A binder for this site has to cover a long, largely hydrophobic patch while accommodating the charged side chains and exposed backbone around its rim. The target is an HTH tetR-type domain-containing protein from Alphaproteobacteria, and the starting design was a 65-residue minibinder with two helices joined by a loop.

Target sequence: MSEARVAAGGRWSRQDWVELAVTLLKADGAPALTVDGLCVAAGRTKGSFYHHFETIDALLVELARRWRRTETDEIGALATSQADPRKGLRALARRSERMDHSLEIGVRELAARRPGIAALVRDADTAREGIIAGLLARAYNLAASEAADVARVFHSLQLAAQLRTPSDVAGFSAGPARRLTAWLEASAGS

Starting binder: SKSRRKIEIEALLEVFDAMDPLFDILFKRNEKNGAFSDEILKEMEEFQQAAKKAKKQLKEEEKKL

In silico complex, binder last:
């Protein structure tokens, strides 16, 4: 019945390896991501893996780029599409609550030991903070350097909550975030 | 793990490090527009002191890792 899908899915693509790596990272953490571990989980040979990737690091770079697309670029595009920057900030907050926290933790664990992944994570953090800062500057009439400083508070709080309590990110972060936001709003005058 | 705990502590320390400039912005604006009552200013100062204490405790934990 699904013979066409099985035939296509029975031959592993480059993307199939990336998606398996994501699955293993979320389930078993960074130590699970070895050529041997991937091949055992896939039921395939090292030759099959190396047909698509010169090294394990090449796969991990594509995994990190996938993470950046889904957890930074797409979220940012949604938030900045709002004409009202305060609606953009609220969209970011709502989407941040639904982020894939296990993937976030996994990618940051990879980065801790892999300079190439660490560089990609720093680039994503810069992009996230830039998106937040742009919205803050417009919403609260902040100078660019001020907006960057405030953006680091909100981004760092979200990340700390994900690392500390991935099962209840909002329980850790929402109270402090609401308080800081209320003070910021009051300071802008209304 | 020890590696995960280290990443977690670094993220928490970044929150507290970033708060100082945020409070500088808020206090500077209050000087210009009187946005905050004495009660709110006291709450902000208490929040800052709690953050400072938490930061010190986290730095001590980081040294033991």
């Amino acid at each position: 019945m699904s013979e066409a899908r099985v035939a296509a899915g029975g031959r592993w693509s480059r993307q199939d390896w990336v998606e398996l790596a994501v699955t293993l990272l979320k389930a078993d953490g960074a130590p699970a991501l070895t050529v041997d571990g991937l091949c055992v989980a896939a039921g395939r040979t090292k030759g099959s893996f190396y047909h698509h990737f010169e090294t394990i690091d090449a796969l991990l770079v594509e995994l990190a780029r996938r993470w950046r697309r889904t957890e930074t670029d797409e979220i940012g595009a949604l938030a900045t599409s709002q004409a009202d920057p305060r609606k953009g900030l609220r969209a970011l907050a709502r989407r941040s609550e639904r982020m894939d926290h296990s993937l976030e933790i996994g990618v940051r664990e990879l980065a801790a030991r892999r300079p190439g992944i660490a560089a990609l994570v720093r680039d994503a953090d810069t992009a996230r903070e830039g998106i937040i800062a742009g919205l803050l500057a417009r919403a609260y009439n902040l100078a660019a350097s001020e907006a960057a400083d405030v953006a680091r508070v909100f981004h760092s709080l979200q990340l700390a909550a994900q690392l500390r309590t991935p099962s209840d990110v909002a329980g850790f972060s929402a109270g402090p975030a609401r308080r800081l936001t209320a003070w910021l709003e009051a300071s802008a005058g209304s | 793990s020890k590696s995960r705990r280290k990443i977690e502590i670094e993220a928490l320390l970044e929150v507290f490090d970033a708060m100082d400039p945020l409070f500088d912005i808020l206090f500077k604006r209050n000087e210009k527009n009187g946005a905050f009552s004495d009660e709110i200013l006291k709450e902000m100062e208490e929040f800052q002191q709690a953050a400072k204490k938490a930061k010190k405790q986290l730095k001590e934990e980081e040294k033991k890792l």

The binder's first helix ran from target Leu163 and Arg164, across Val153, to the target loop around Asn141. Its own loop and second helix gathered around target Trp183. Every residue named with a number above 100 belongs to the target, and the rest belong to the binder.

All structures and effects here came from a structural model and remain plausible predictions, untested by experiment. Each trial was made on, and compared with, the best design so far, called the template.

## Trial 1: M44W

The replacement M44W, in the second helix, had a strongly negative predicted effect. Tryptophan lay against target Trp183 as methionine had, but distant contacts shifted: binder Leu12 left Phe172, and Glu8 lost its salt bridge to Arg164. Although other contacts formed, the bulky ring may have disturbed how the binder sat.

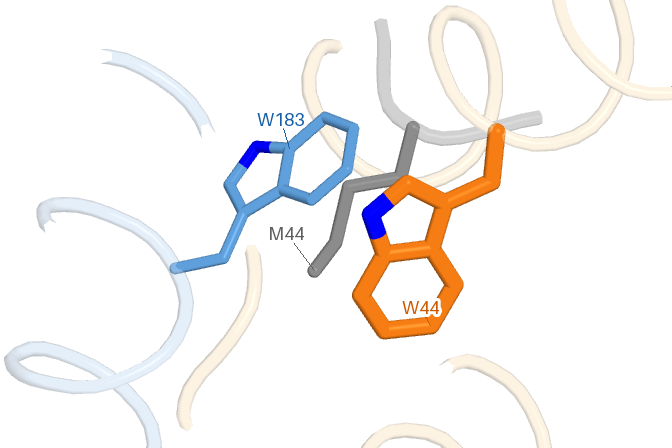
M44W beside target Trp183, with the old side chain in gray, the new one in orange and the target in blue. Only one of the repeated predictions is pictured each time, with dashes for its possible hydrogen bonds; only those that persist from model to model count as bonds in the text.

## Trial 2: R29L and N33L

For R29L with N33L, late in the first helix, the predicted effect was strongly negative. Arg29 had hydrogen-bonded to the target backbone at Tyr140 and Asn141, and Asn33 at Ser187. Leucine side chains cannot make such bonds, which may explain why the binder could no longer be placed reliably.

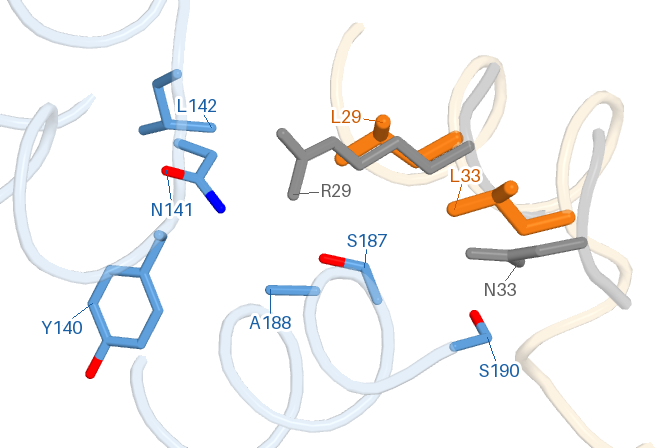
R29L and N33L near target Tyr140, Asn141, Leu142 and Ser187.

## Trial 3: E14D and E43K

Pairing E14D in the first helix with E43K in the second gave a large negative predicted effect. Glu14 had rested on target Ser156, which the shorter aspartate scarcely reached. Glu43 had grazed Trp183, whereas lysine found no lasting partner. Either the shortening or the charge reversal could have been responsible.

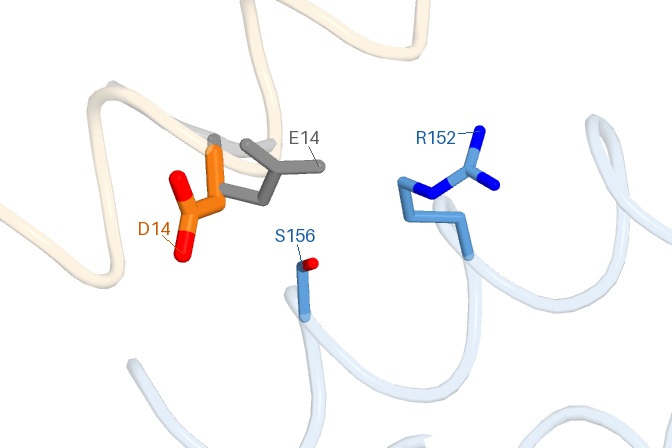
E14D with target Arg152 and Ser156.

## Trial 4: S3Y and A11Y

Together, S3Y and A11Y in the first helix were predicted to be about neutral. Tyr3 lay against target Ala112 and Arg113, where serine had only brushed Ala112. Tyr11 kept alanine's contacts with Leu159 and Ala160, added Ser156 and Leu163, and hydrogen-bonded to Arg108. The wider footprint brought no evident benefit, and neither replacement was kept.

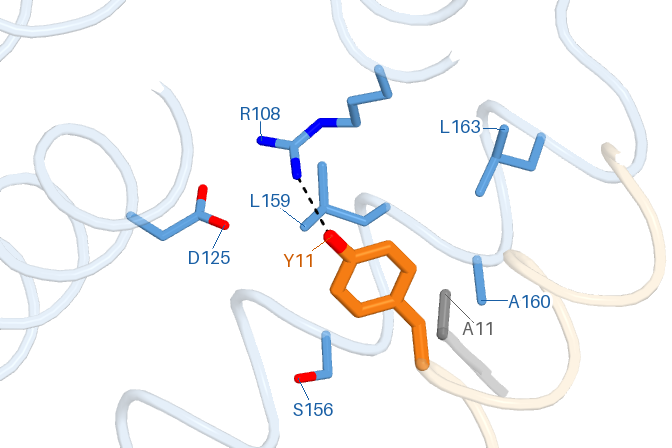
A11Y among target Arg108, Ser156, Leu159, Ala160 and Leu163.

## Trial 5: R29H

On its own, R29H had a strongly negative predicted effect. Histidine stayed against target Ser187 and hydrogen-bonded to Glu146, but arginine's bonds to the Tyr140 and Asn141 backbone disappeared, and contacts early in the helix loosened. Arginine's reach and multiple hydrogen-bond donors probably suited that backbone better than a short ring.

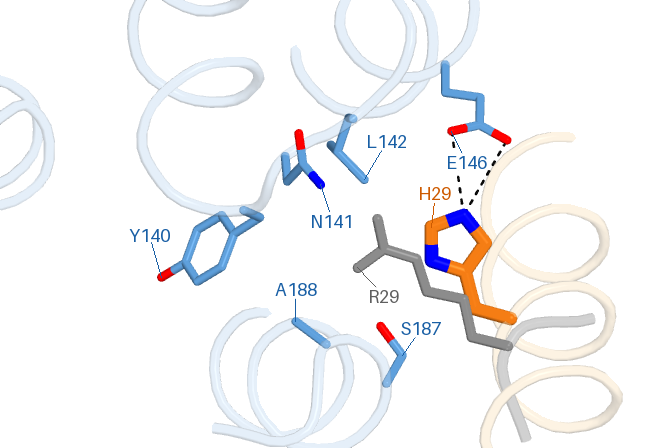
R29H with target Tyr140, Asn141, Glu146 and Ser187.

## Trial 6: A18E

The predicted effect of A18E, midway along the first helix, was strongly negative. Glutamate retained alanine's contacts with target Arg152 and Val153 and added a salt bridge to Arg152, while binder Glu8 lost its bridge to Arg164. Fitting a larger, charged group beside hydrophobic Val153 may have cost more than the new pairing returned.

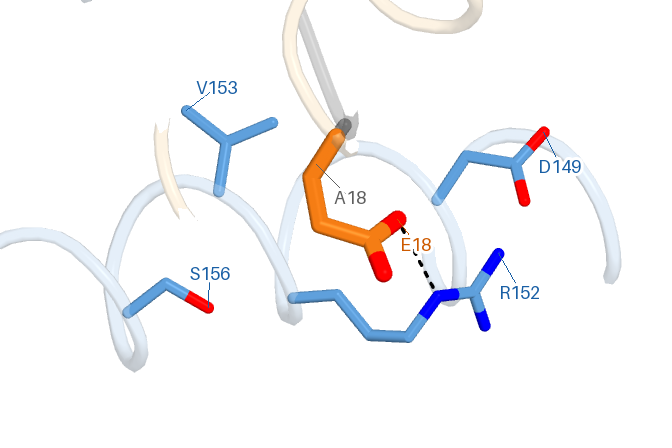
A18E beside target Asp149, Arg152, Val153 and Ser156.

## Trial 7: R29Y and A35L

Combining R29Y with the loop replacement A35L produced a large negative predicted effect. Arg29 had bonded to the target backbone, and Ala35 had skimmed Ala186 and Ser187, but the variant had no dependable modelled position. Losing arginine was a likely cause, given R29H, although the leucine may have contributed.

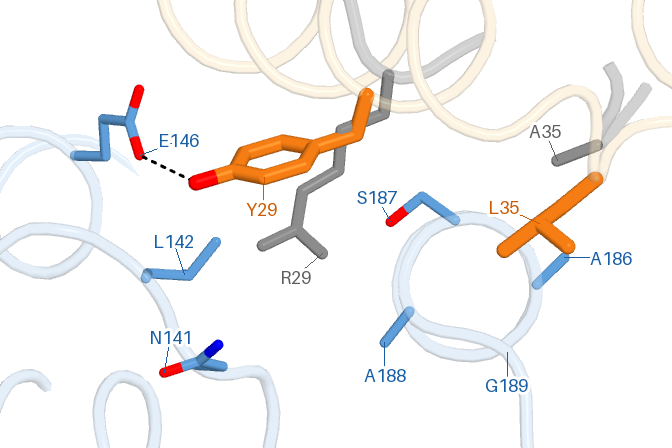
R29Y and A35L near target Asn141, Glu146, Ala186 and Ser187.

## Trial 8: I7R

With I7R, early in the first helix, the predicted effect was positive, and this design became the template. Isoleucine had leaned on target Arg108 and Leu163, whereas arginine only grazed Leu163. Elsewhere, binder Met19 settled against Val153 and Ala35 against Ser187, while several contacts vanished, including the Glu8 salt bridge. These changes did not clearly explain the gain.

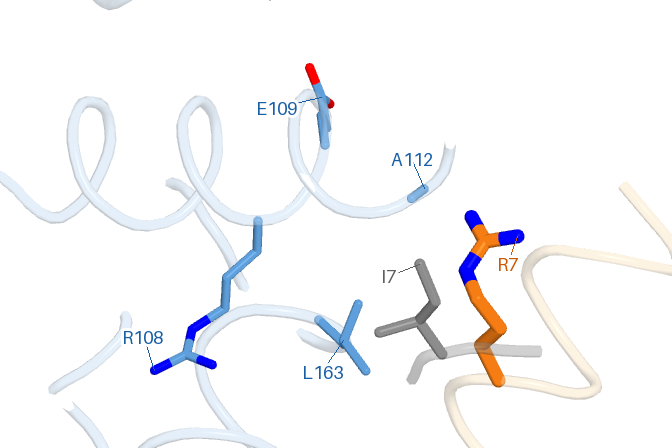
I7R with target Arg108, Glu109, Ala112 and Leu163.

## Trial 9: M19A and L26I

M19A and L26I, both in the first helix, jointly had a strongly negative predicted effect. Met19 had reached target Val153 and Leu180, but alanine made only a glancing contact with Val153. Ile26 preserved leucine's contacts with Trp183 and Leu184 and added Ser187. Lost hydrophobic bulk at position 19 was a plausible cause, though the two replacements were not separated.

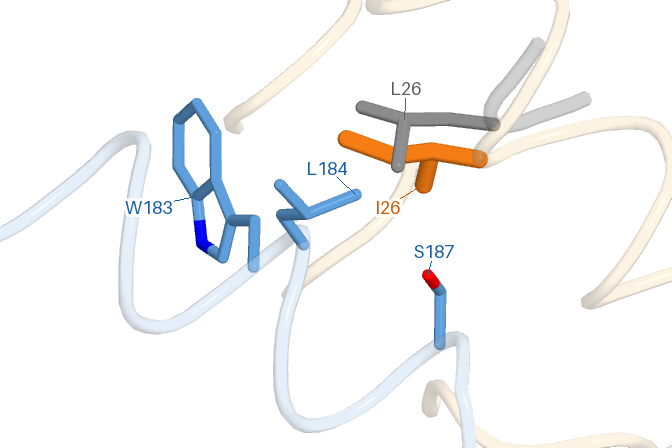
L26I against target Trp183, Leu184 and Ser187.

## Trial 10: A35N and M44I

A35N and M44I together had a positive predicted effect, and both joined I7R in the template. Where Ala35 had simply rested on target Ser187, asparagine hydrogen-bonded to its backbone, and binder Asn33 regained its own bond there. Ile44 met Trp183 as methionine had, while Leu22 lost some hydrophobic contacts. Better anchoring of the loop may have helped, but neither replacement could be credited alone.

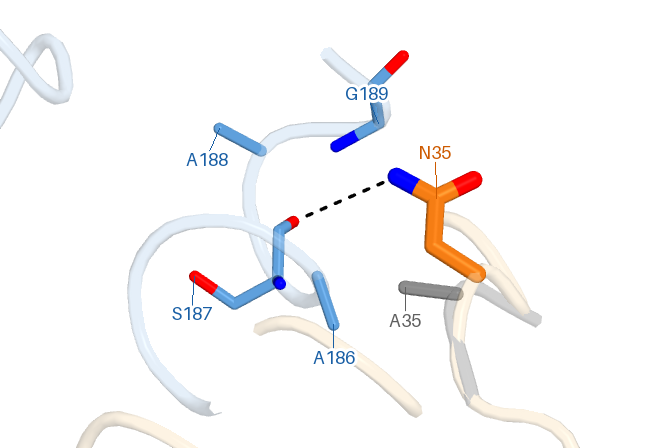
A35N beside target Ala186, Ser187, Ala188 and Gly189.

## Trial 11: K32R

The predicted effect of K32R, near the end of the first helix, was neutral. Neither lysine nor arginine engaged the target consistently, and the positive charge was conserved. The template kept lysine.

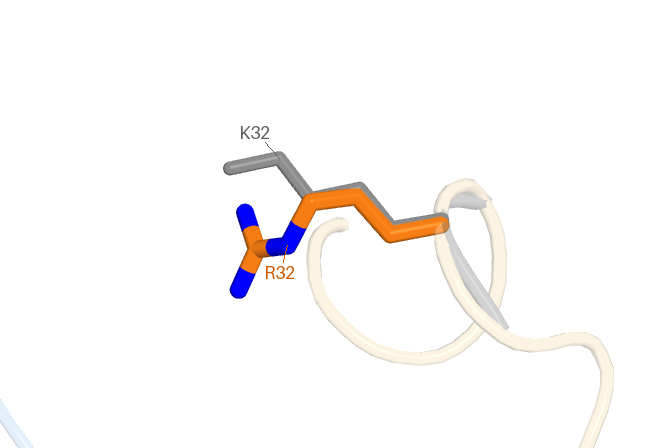
K32R, with no target residue near enough to be drawn.

## Trial 12: L22M

L22M made essentially no predicted difference and was not retained. Leu22, in the first helix, touched target Val153, while the flexible methionine also reached Val150, Leu180 and Leu184. Either hydrophobic side chain seemed adequate for this patch.

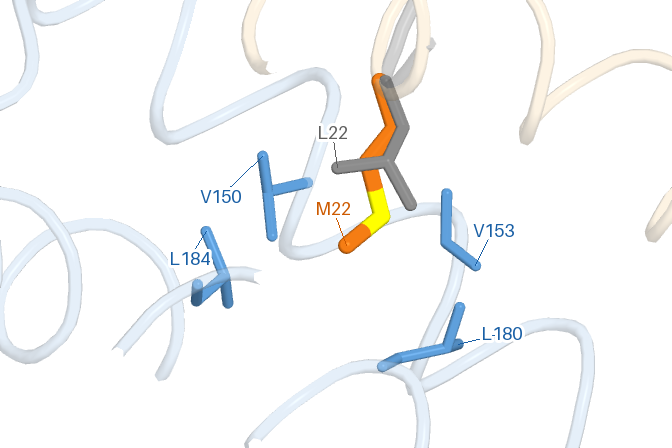
L22M among target Val150, Val153, Leu180 and Leu184.

## Trial 13: E8D

Shortening an acidic side chain through E8D had a negative predicted effect. Glu8 had lain along target Leu163 and Arg164, and aspartate hardly reached either. Because the charge was unchanged and the template already lacked the salt bridge, lost packing was the likelier explanation.

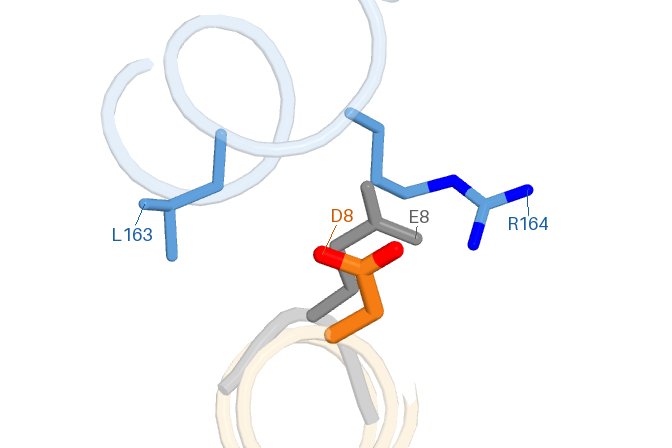
E8D beside target Leu163 and Arg164.

## Trial 14: F47Y

In the second helix, F47Y was neutral in its predicted effect. Both rings sat against target Arg179 and Trp183, and the tyrosine added a hydrogen bond to Arg179. That bond may merely have replaced one to water. Phenylalanine stayed in the template.

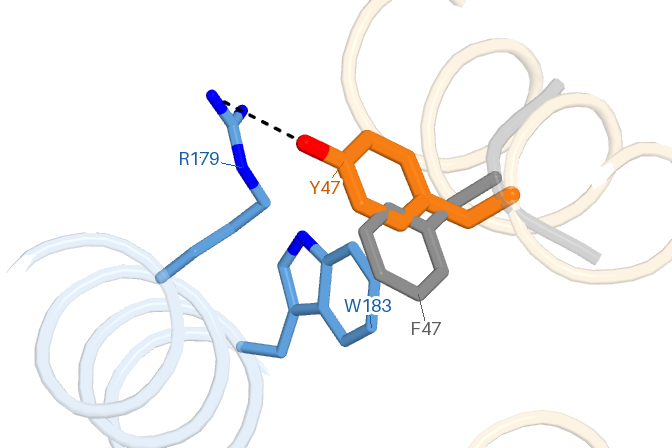
F47Y against target Arg179 and Trp183.

## Trial 15: N33D

N33D left the prediction about level and was not carried forward. Aspartate gave up asparagine's hydrogen bond to the target Ser187 backbone, keeping only a faint contact. The bond appeared dispensable in this template, perhaps because binder Asn35 also held that backbone.

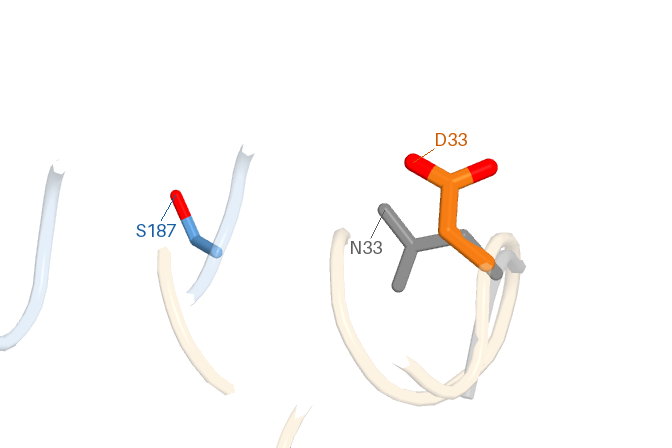
N33D next to target Ser187.

## Trial 16: L26K

A large negative predicted effect followed L26K. Leucine had nestled against target Trp183 and Leu184, and with lysine no reliable arrangement of the complex emerged. Burying a charge against these hydrophobic residues was probably too costly.

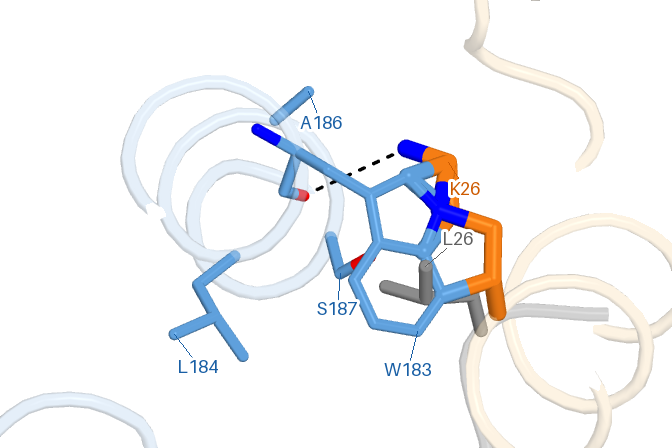
L26K with target Trp183, Leu184, Ala186 and Ser187.

## Trial 17: M19I

For M19I, the predicted effect was negative. Isoleucine kept methionine's contact with target Val153 and added Leu180, and binder Leu22 also gained contacts. The contacts alone did not account for the decline, though a stiffer, branched side chain may have fitted less comfortably.

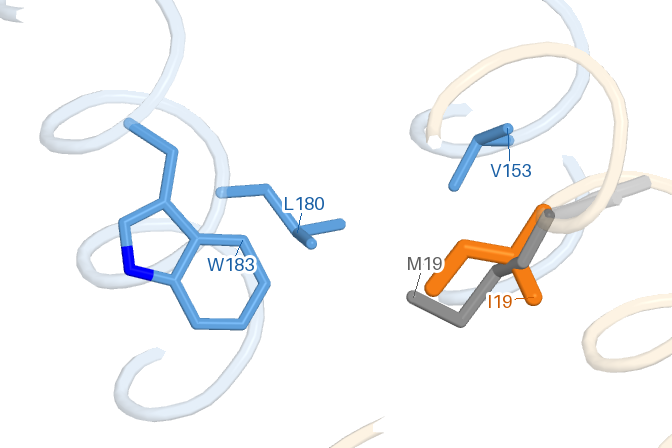
M19I near target Val153, Leu180 and Trp183.

## Trial 18: L12D and M19I

Making L12D alongside M19I had a negative predicted effect. Position 12, in the first helix, exchanged hydrophobic contact with target Phe172 for a salt bridge to Arg164, while position 19 remained against Val153. Since M19I alone had been similarly unfavorable, the decline could not be assigned to the aspartate.

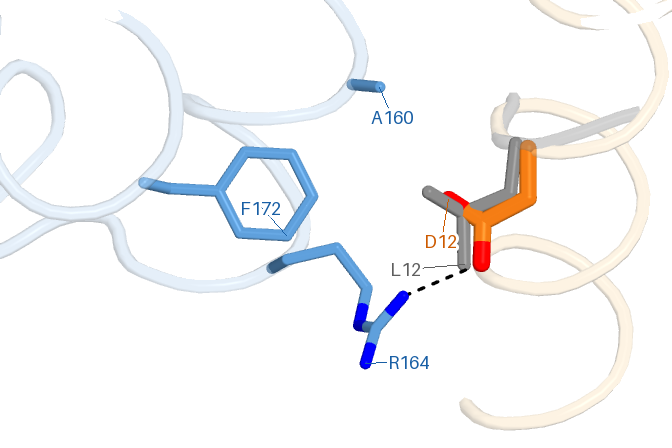
L12D among target Ala160, Arg164 and Phe172.

## The resulting design

The best design overall was the template from trial 10, carrying I7R, A35N and M44I. It was predicted to improve on the start, and its interface was modelled with confidence.

Final binder: SKSRRKREIEALLEVFDAMDPLFDILFKRNEKNGNFSDEILKEIEEFQQAAKKAKKQLKEEEKKL

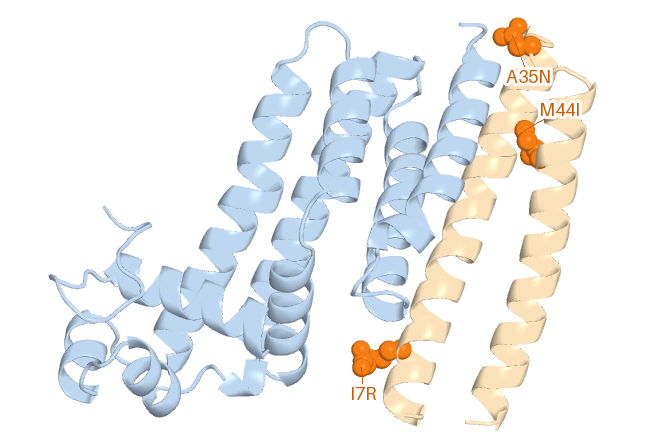
The final complex, with the target in pale blue, the binder in pale orange and the side chains from I7R, A35N and M44I as orange spheres.

## What this target wants from a binder

The predictions favored a hydrophobic center. Target Val153 was covered by a small Ala18, a flexible Met19 and either leucine or methionine at position 22. Target Trp183 was surrounded by Phe23, Leu26, an aliphatic residue at position 44 and either phenylalanine or tyrosine at position 47.

At the rim, they favored Arg29 for reaching the target backbone at Tyr140, and the length of Glu8 against Leu163 and Arg164. Asn35, introduced with Ile44, bonded to the Ser187 backbone, and Glu43 paired with Arg179 in the final complex. Arginine was preferred to isoleucine at position 7 despite little direct contact.

The predictions argued against replacing Arg29, shortening Glu8, or placing glutamate at position 18, isoleucine at 19, lysine at 26 or tryptophan at 44. Extra contacts alone were a poor guide, so the favored approach was to keep the center snug and uncharged and to hold the exposed target backbone with polar side chains long enough to reach it.